# Substitutions in a nanobody against a RES family NAD+ phosphorylase

The target is a RES family NAD+ phosphorylase from an Omnitrophica bacterium.

Target sequence: MEVFRVAREAYKTDLSGTGARINGGRWNSPGKAVLYTSENRSLAILETLVHITSRTVTSDLWIATLDIPESVRIDHLNVVKLPSNWNRFRAPLEVVQIGNRWLSEGKTLGLRVPSVLAEQESNILLNPHHPEMDQVEITDVRRLRVDGRLLRPLNRL

Starting nanobody, numbered sequentially along the chain: QVQLVETGGGLVQPGGSLRLSCTASGFTSNEGKMHWVRQAPGKGLEWLSSIFVDGDGPSYADSVKGRFTISRDNAKNTLYLQMNSLQPDDTAVYFCARAEYFGLSYEGLYWGQGTQVTVSS

Co-folded model of the target and the binder:
Amino acid sequence: MEVFRVAREAYKTDLSGTGARINGGRWNSPGKAVLYTSENRSLAILETLVHITSRTVTSDLWIATLDIPESVRIDHLNVVKLPSNWNRFRAPLEVVQIGNRWLSEGKTLGLRVPSVLAEQESNILLNPHHPEMDQVEITDVRRLRVDGRLLRPLNRL
Amino acid sequence: QVQLVETGGGLVQPGGSLRLSCTASGFTSNEGKMHWVRQAPGKGLEWLSSIFVDGDGPSYADSVKGRFTISRDNAKNTLYLQMNSLQPDDTAVYFCARAEYFGLSYEGLYWGQGTQVTVSS
């Protein structure tokens, strides 16, 4: 399967999960390495653009395509068991702990989780310390050109 | 236009103390975290401590818990790391880092240039 990741040029081929290990995320605490990817190229772009506040940052963006062999198992999060506030801007601790437990158990390379931005679409968490991570290959890396219409304030008509 | 600048590094004797500062500018969001990370000679990056931009939720790596204290001065937009009981193995370049908190992209991490801390008798 293919998954997609947007990053600044300095990190365009970095599969270490160091950014998430430092910052934490919706699905992990600081100190735990996770590589965040999206199942669709457009979702990966959207997940990045919602956090961008400067046009200068958009000139430094790259998008990577990663190939995960079909033999590698990716777990699916049971979305029915999520707390009702799972999609809050600052992730609830219960949501963060779901990812922490998945990493601690270490049974699968990946966990498919819902996107807050497109809840019927998925982001794919990868555990960079899982033995199968060495089977994940970068198949393409290219500069992301952001159409200027995506950067217009929503209040403008 | 985003900039992080660390200061306060230097040479200190074992058992001594230092206070590092990181001044942030050019960020337009008041959501997110700031971090202290170090790199010892010939080693990888080691996460030390994090705090939310609003000063909430300080967290620490086990290696520094009880010796280091992270804090913010929101009026000065400055992050601090108070380091006590320093030992020679605390010798490293210390970095300040920030990203806007939310979502999946951690490729938006911004780094300062680093400040050298040397613990030596």

All structures and binding effects here are computed predictions that would still need testing at the bench.

## F52Q/L104I

In the starting nanobody, F52 in CDR2 rests against target R90, and L104 in CDR3 sits among target Y36, E47 and N123. The binder bearing F52Q/L104I is predicted to engage the target about as tightly as the start does.

Q52 hydrogen bonds to R90 and I104 keeps the leucine's partners, while binder E31 loses contact with target F89. Trading packing for a hydrogen bond may be a roughly even exchange. The starting sequence remains the working design.

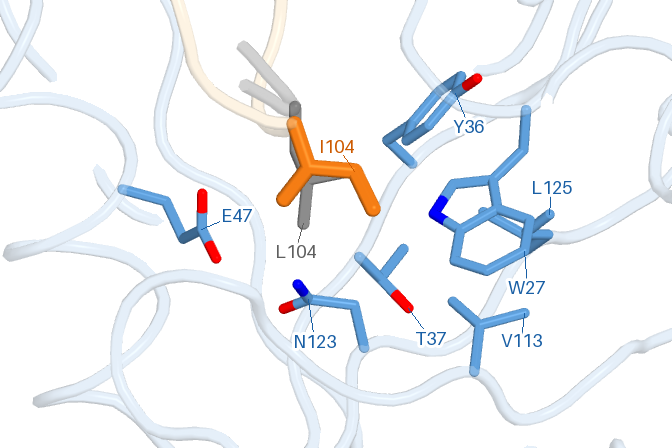
L104I near target Y36, E47 and N123, with the old side chain in gray, the new one in orange and target residues in blue. Throughout, dashed lines are the polar contacts of just the one model drawn; some don't hold up in repeat predictions, and the text doesn't count them.

## F52Y

This substitution adds a hydroxyl to the ring lying against target R90. The binder with F52Y should, by prediction, bind about as avidly as the working design. Y52 meets R90 just as phenylalanine does, so the hydroxyl seems to add little, and F52 stays.

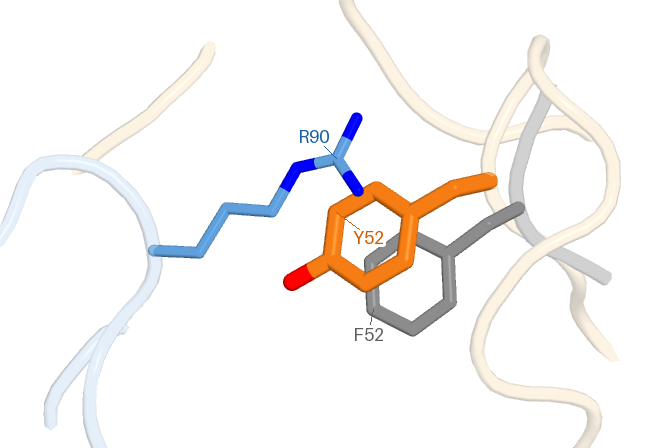
F52Y beside target R90.

## K33D

K33 in CDR1 hydrogen bonds to the backbone of target N23. Binding-wise, the K33D variant is predicted to be impaired, and it is dropped. It has no reliable bound structure to inspect, but a likely explanation is that aspartate cannot donate a hydrogen bond to a backbone carbonyl as lysine can.

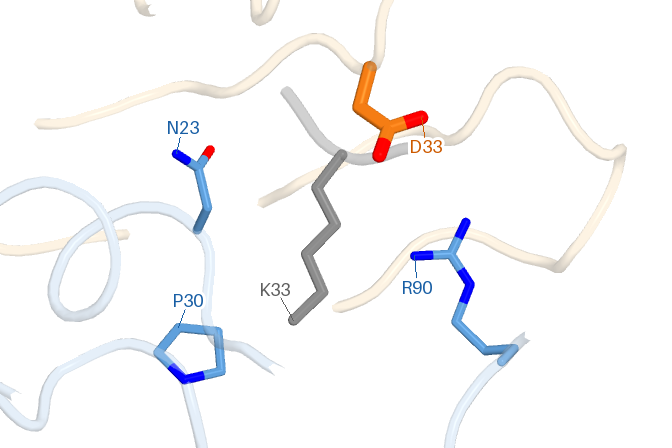
K33D with target N23, P30 and R90.

## Y110L

Y110 in CDR3 only grazes target R8. Introduced into this binder, Y110L is a predicted setback for binding, so tyrosine stays. The variant cannot be placed on the target with confidence, and such a marginal original contact does not explain the loss.

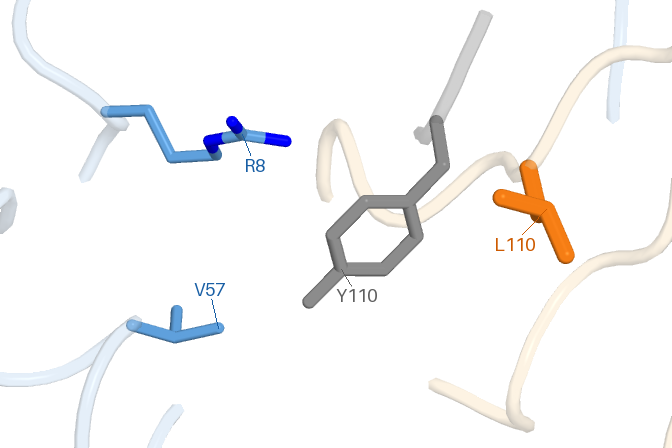
Y110L with target R8 and V57.

## E31D/L104M

E31 in CDR1 leans on target F89, while binder L104 contacts target Y36, E47 and N123. The E31D/L104M variant shows essentially unchanged predicted binding and is not carried forward.

D31 still reaches F89, and M104 keeps Y36 and N123 but not E47. Both substitutions are conservative and probably preserve enough packing to make little difference.

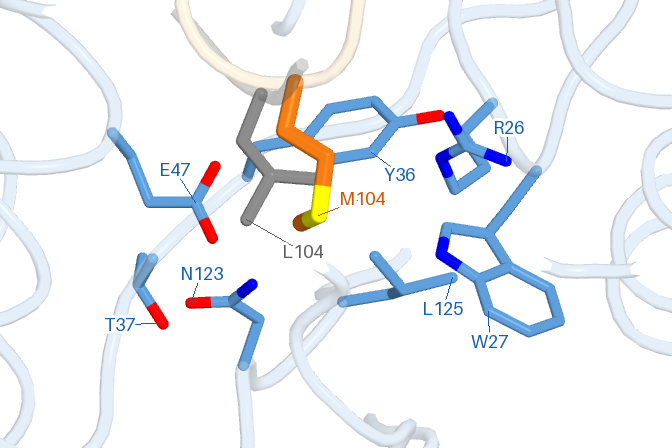
L104M among target residues including Y36, E47 and N123.

## E31W

Here the glutamate against target F89 becomes tryptophan. The binder bearing E31W is expected to engage the target less tightly than the working design does, and it is set aside.

No dependable binding geometry emerges. Pairing two aromatic rings sounds attractive, but the indole may be too bulky here, or the acidic group may be useful near target R90.

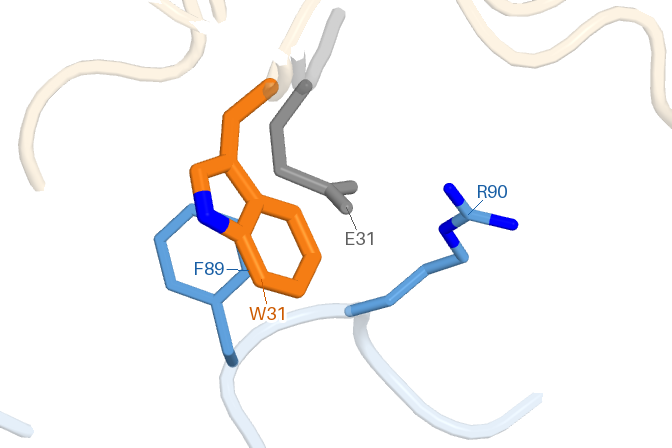
E31W laid onto the earlier design's pose, with target F89 and R90.

## K33S

A small, neutral serine replaces the lysine that bonds to the backbone of target N23. The binder with K33S is predicted to bind less avidly than the working design, and its placement is uncertain.

Since serine and aspartate both fare poorly, added negative charge cannot be the whole story. The position probably needs lysine's reach, its positive charge or both, and K33 is kept.

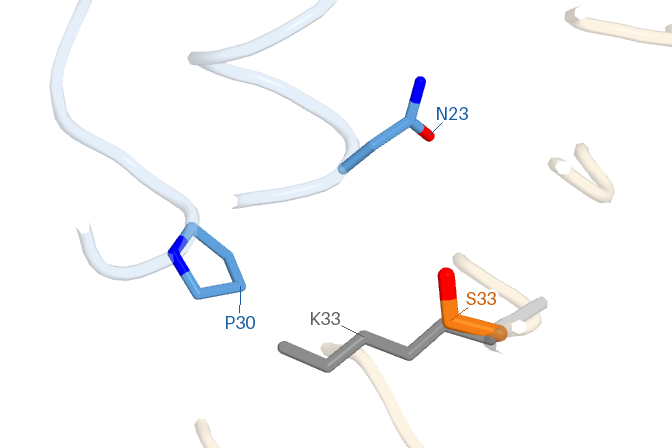
K33S with target N23 and P30.

## Y110V

The tyrosine that brushes target R8 now becomes valine. In computed binding, the Y110V variant is about unchanged, so the working design stays as it is.

V110 makes no lasting target contact, while binder S105 gains a hydrogen bond to the backbone of target V6. The aromatic ring appears dispensable, though the contacts at position 110 do not show why valine is tolerated and leucine is not.

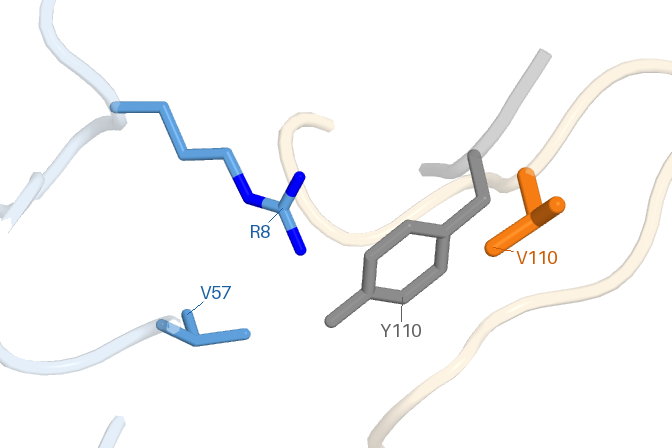
Y110V with target R8 and V57.

## Y101P/L104Q

Y101 in CDR3 makes only glancing contact with target N23, and binder L104 lies against target Y36, E47 and N123. Introduced together, these substitutions are a predicted improvement for binding, and Y101P/L104Q becomes the working design.

P101 settles against target H51. Q104 keeps the leucine's packing partners and adds hydrogen bonds to target W27 and E47, plus a backbone-to-backbone bond with target R26. Glutamine plausibly satisfies polar groups that leucine, isoleucine and methionine can only cover, while proline may steady the loop. Neither is tested alone, so the credit belongs to the pair.

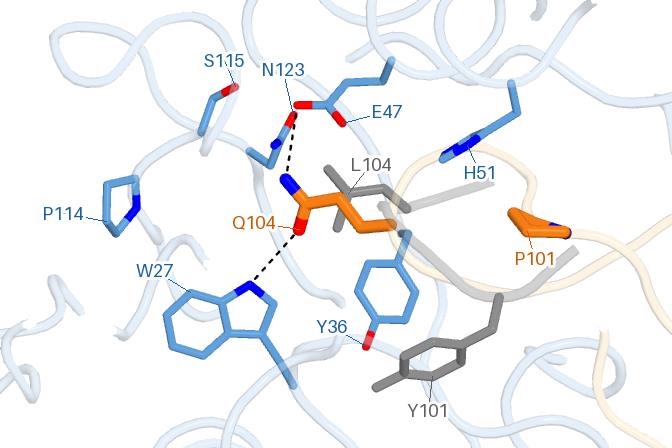
L104Q and Y101P with target residues including W27, Y36, E47, H51 and N123.

## N30Y

Binder N30 in CDR1 is only just in contact with target R90. The N30Y variant shows much the same predicted binding as the working design and is not kept.

Y30 finds no stable partner, although binder Q104 picks up a hydrogen bond to target N123. Position 30 seems too peripheral for a larger side chain to help.

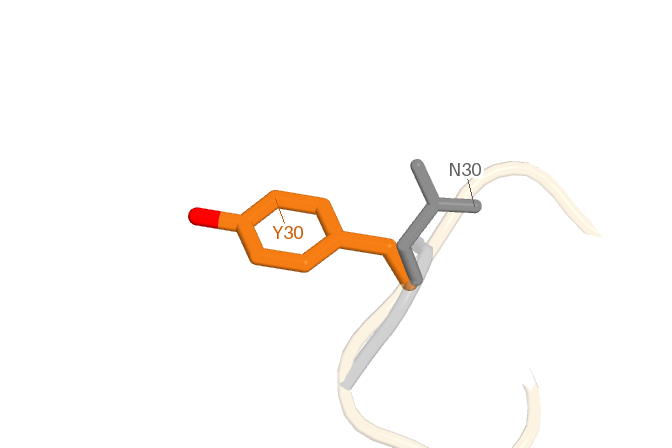
N30Y, with no target residue close enough to be drawn.

## P101E

P101 rests on target H51. The binder bearing P101E is modelled as engaging the target about as tightly as the working design does, so proline stays.

E101 still lies against H51, but the nanobody shifts. Binder F102 trades target T48 for F89, binder Y106 picks up T48, and binder E107 hydrogen bonds to the backbone of target G19. Framework W47 loses target G31. These changes may offset one another, and proline's rigidity does not appear essential.

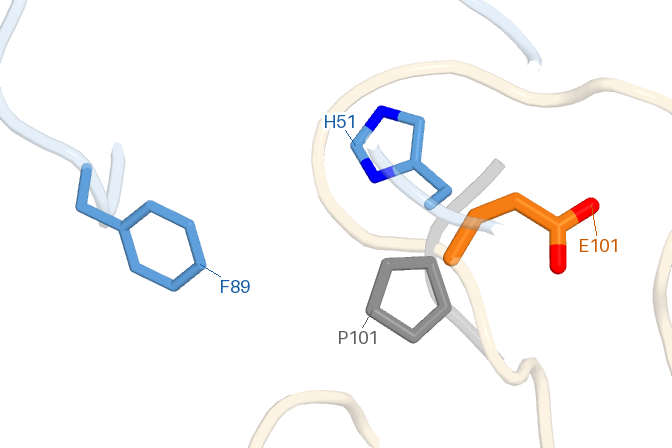
P101E with target H51 and F89.

## S105G

S105 in CDR3 hydrogen bonds to the backbone of target G24 and touches target Y36. The binder with S105G is expected to bind about as avidly as the working design, which keeps its serine.

G105 hardly reaches Y36. Elsewhere, binder T28 gains contact with target R55, and binder W47 loses target G31. The serine's hydrogen bond apparently contributes little or is easily compensated.

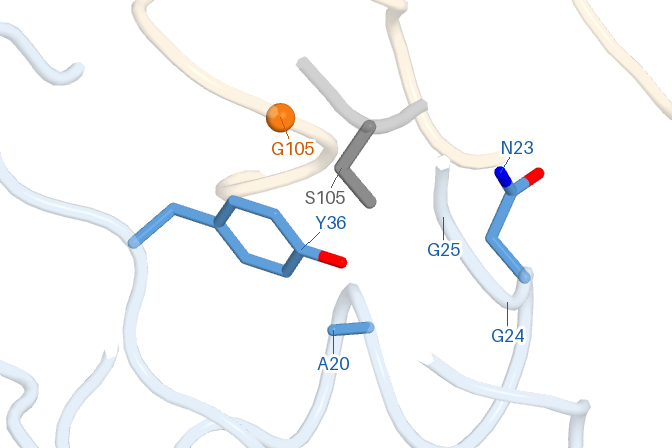
S105G with target A20, N23, G24, G25 and Y36.

## G103L

G103 in CDR3 uses its backbone to hydrogen bond with target H51 and the backbone of target E47. Binding-wise, the G103L variant is computed to be impaired, and glycine is retained.

L103 presses against target Y36 and E47, but the hydrogen bonds are gone. Glycine probably lets the loop approach closely enough to form them, and the added packing does not seem to repay their loss.

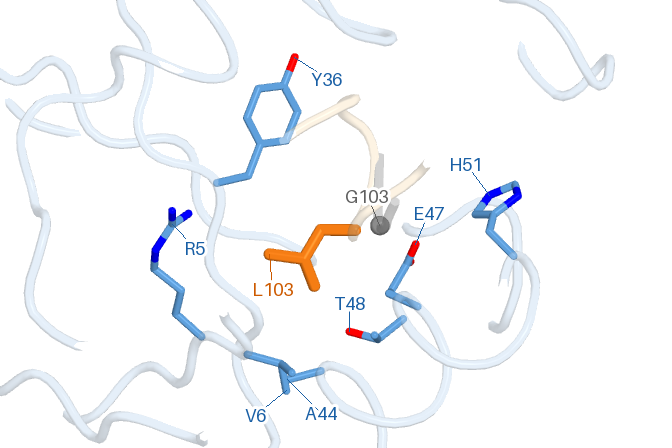
G103L with target residues including Y36, E47, T48 and H51.

## L109R

L109 in CDR3 makes a hydrophobic contact with target I22. Introduced into this binder, L109R is a large predicted improvement for binding, and it joins the working design.

R109 itself ends up near target R8, a pairing of like charges that does not explain the gain. The benefit may be indirect: binder E107 now forms a salt bridge with R8, and binder Q104 gains hydrogen bonds to target N123 and the backbone of target T37. This suggests that arginine helps CDR3 seat more favorably.

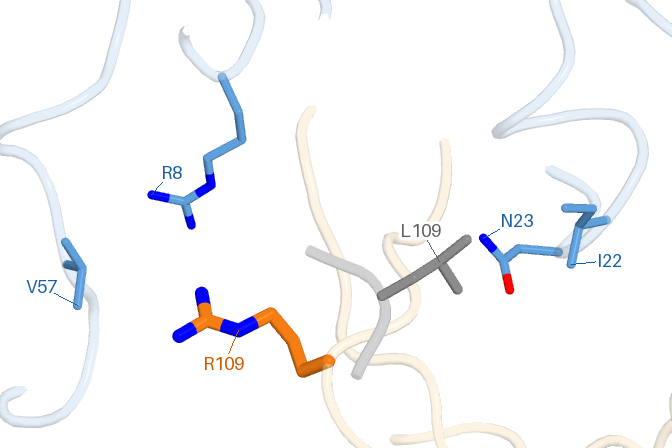
L109R with target R8, I22, N23 and V57.

## Y106R/E107Y

Binder Y106 lies against target N23 and bonds to it through its own backbone, while binder E107 makes the salt bridge to target R8. The Y106R/E107Y variant shows far poorer predicted binding and is discarded.

It yields no trustworthy bound arrangement. Removing an acid and adding an arginine may leave too much positive charge around target R8 and binder R109. Losing the tyrosine's packing could also matter, and the effects cannot be separated.

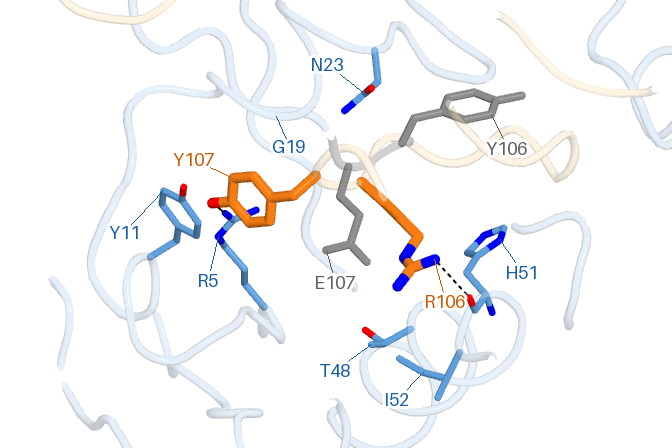
Y106R/E107Y with target residues including R5, Y11, N23, T48 and H51.

## G108I

G108 in CDR3 has only faint contact with target N23. The binder bearing G108I is predicted to engage the target more tightly than the working design does, and the substitution is carried forward.

I108 merely brushes target I22 and N23, while binder A99 loses its contact with N23 and binder Q104 its bond to target T37. These contacts do not account for the gain. One possibility is that a beta-branched residue restricts a loop that glycine leaves flexible.

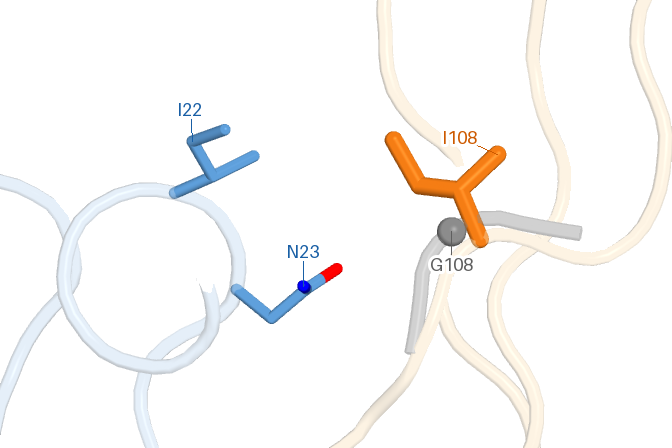
G108I beside target I22 and N23.

## F102R

F102 in CDR3 now nestles among target V6, A7, T48 and L61. The binder with F102R is expected to bind less avidly than the working design, so phenylalanine stays.

R102 gives up that packing and sits close to target R8. The likely cost is an uncovered, largely nonpolar patch together with charge repulsion.

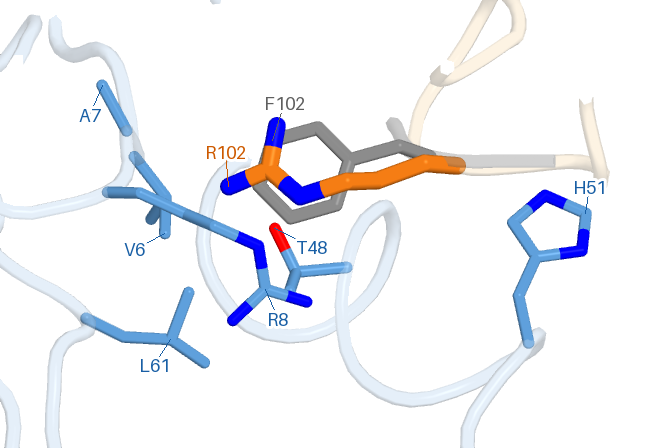
F102R with target V6, A7, R8, T48, H51 and L61.

## S105N/Y106V

Binder S105 bonds to the backbone of target G24 and touches target Y36, while binder Y106 holds target N23 through packing and a backbone hydrogen bond. In predicted binding, the S105N/Y106V variant is severely impaired, and it is not kept.

N105 contacts target R5 and Y36 and bonds to the Y36 backbone. V106 still touches N23 but loses the hydrogen bond. Binder H35 and L45 gain contacts with target I22 and R21, respectively, while backbone bonds from binder G26 to target R55 and from binder Q104 to target R26 disappear. The loop seems to be reseated less favorably, though either substitution could be responsible.

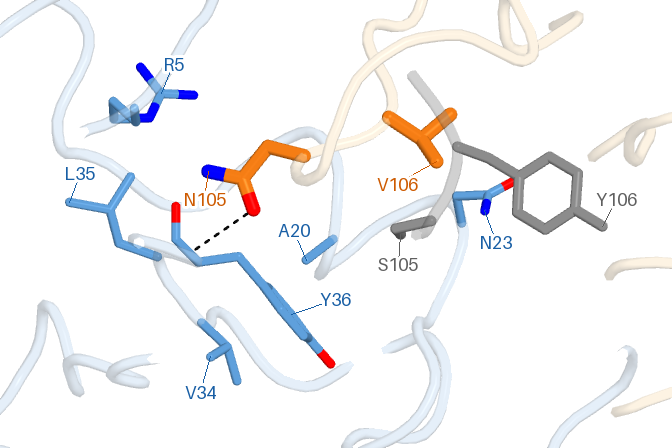
S105N/Y106V, with the old binder laid onto the new pose, near target residues including R5, N23 and Y36.

## The resulting design and what this target wants

The best design overall is Y101P/L104Q/G108I/L109R, which has a confidently modelled interface and is predicted to bind far better than the start.

Final sequence: QVQLVETGGGLVQPGGSLRLSCTASGFTSNEGKMHWVRQAPGKGLEWLSSIFVDGDGPSYADSVKGRFTISRDNAKNTLYLQMNSLQPDDTAVYFCARAEPFGQSYEIRYWGQGTQVTVSS

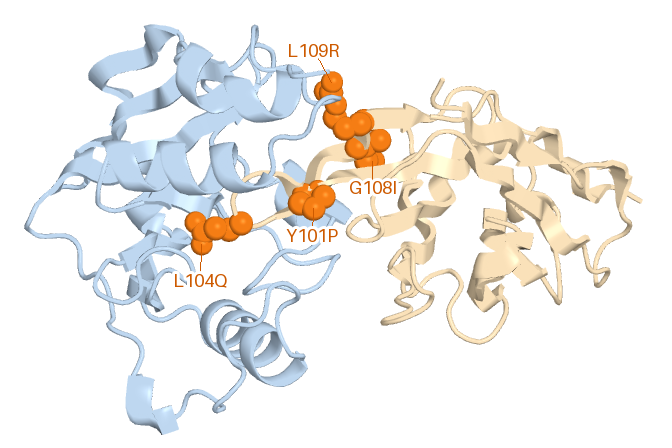
The whole final complex, with the target in pale blue, the binder in pale orange and side chains that differ from the start as orange spheres.

The predictions favor an interface carried mainly by CDR3. They prefer phenylalanine at binder position 102 for the patch formed by target V6, A7, T48 and L61, and glycine at 103 for a close backbone approach to target H51. Glutamine at 104, favored together with proline at 101, both packs and hydrogen bonds in the site around target Y36, E47 and N123. Further along, they favor keeping binder Y106 against target N23 and the acidic binder E107 against target R8, followed by isoleucine at 108 and arginine at 109, whose benefits seem indirect.

Outside CDR3, the models favor lysine at binder position 33 to reach the backbone of target N23, a residue that binder H35 also holds. Target R90 is met by the ring of binder F52 and by salt bridges from binder D54 and D56, although those acids are never varied. Binder positions 30, 52 and 101 appear more forgiving.

The predictions argue against short side chains at binder position 33, tryptophan at 31, arginine at 102, bulk at 103 and leucine at 110. The largest predicted losses come when Y106 is replaced along with a neighbor, so that stretch of CDR3 deserves the most caution.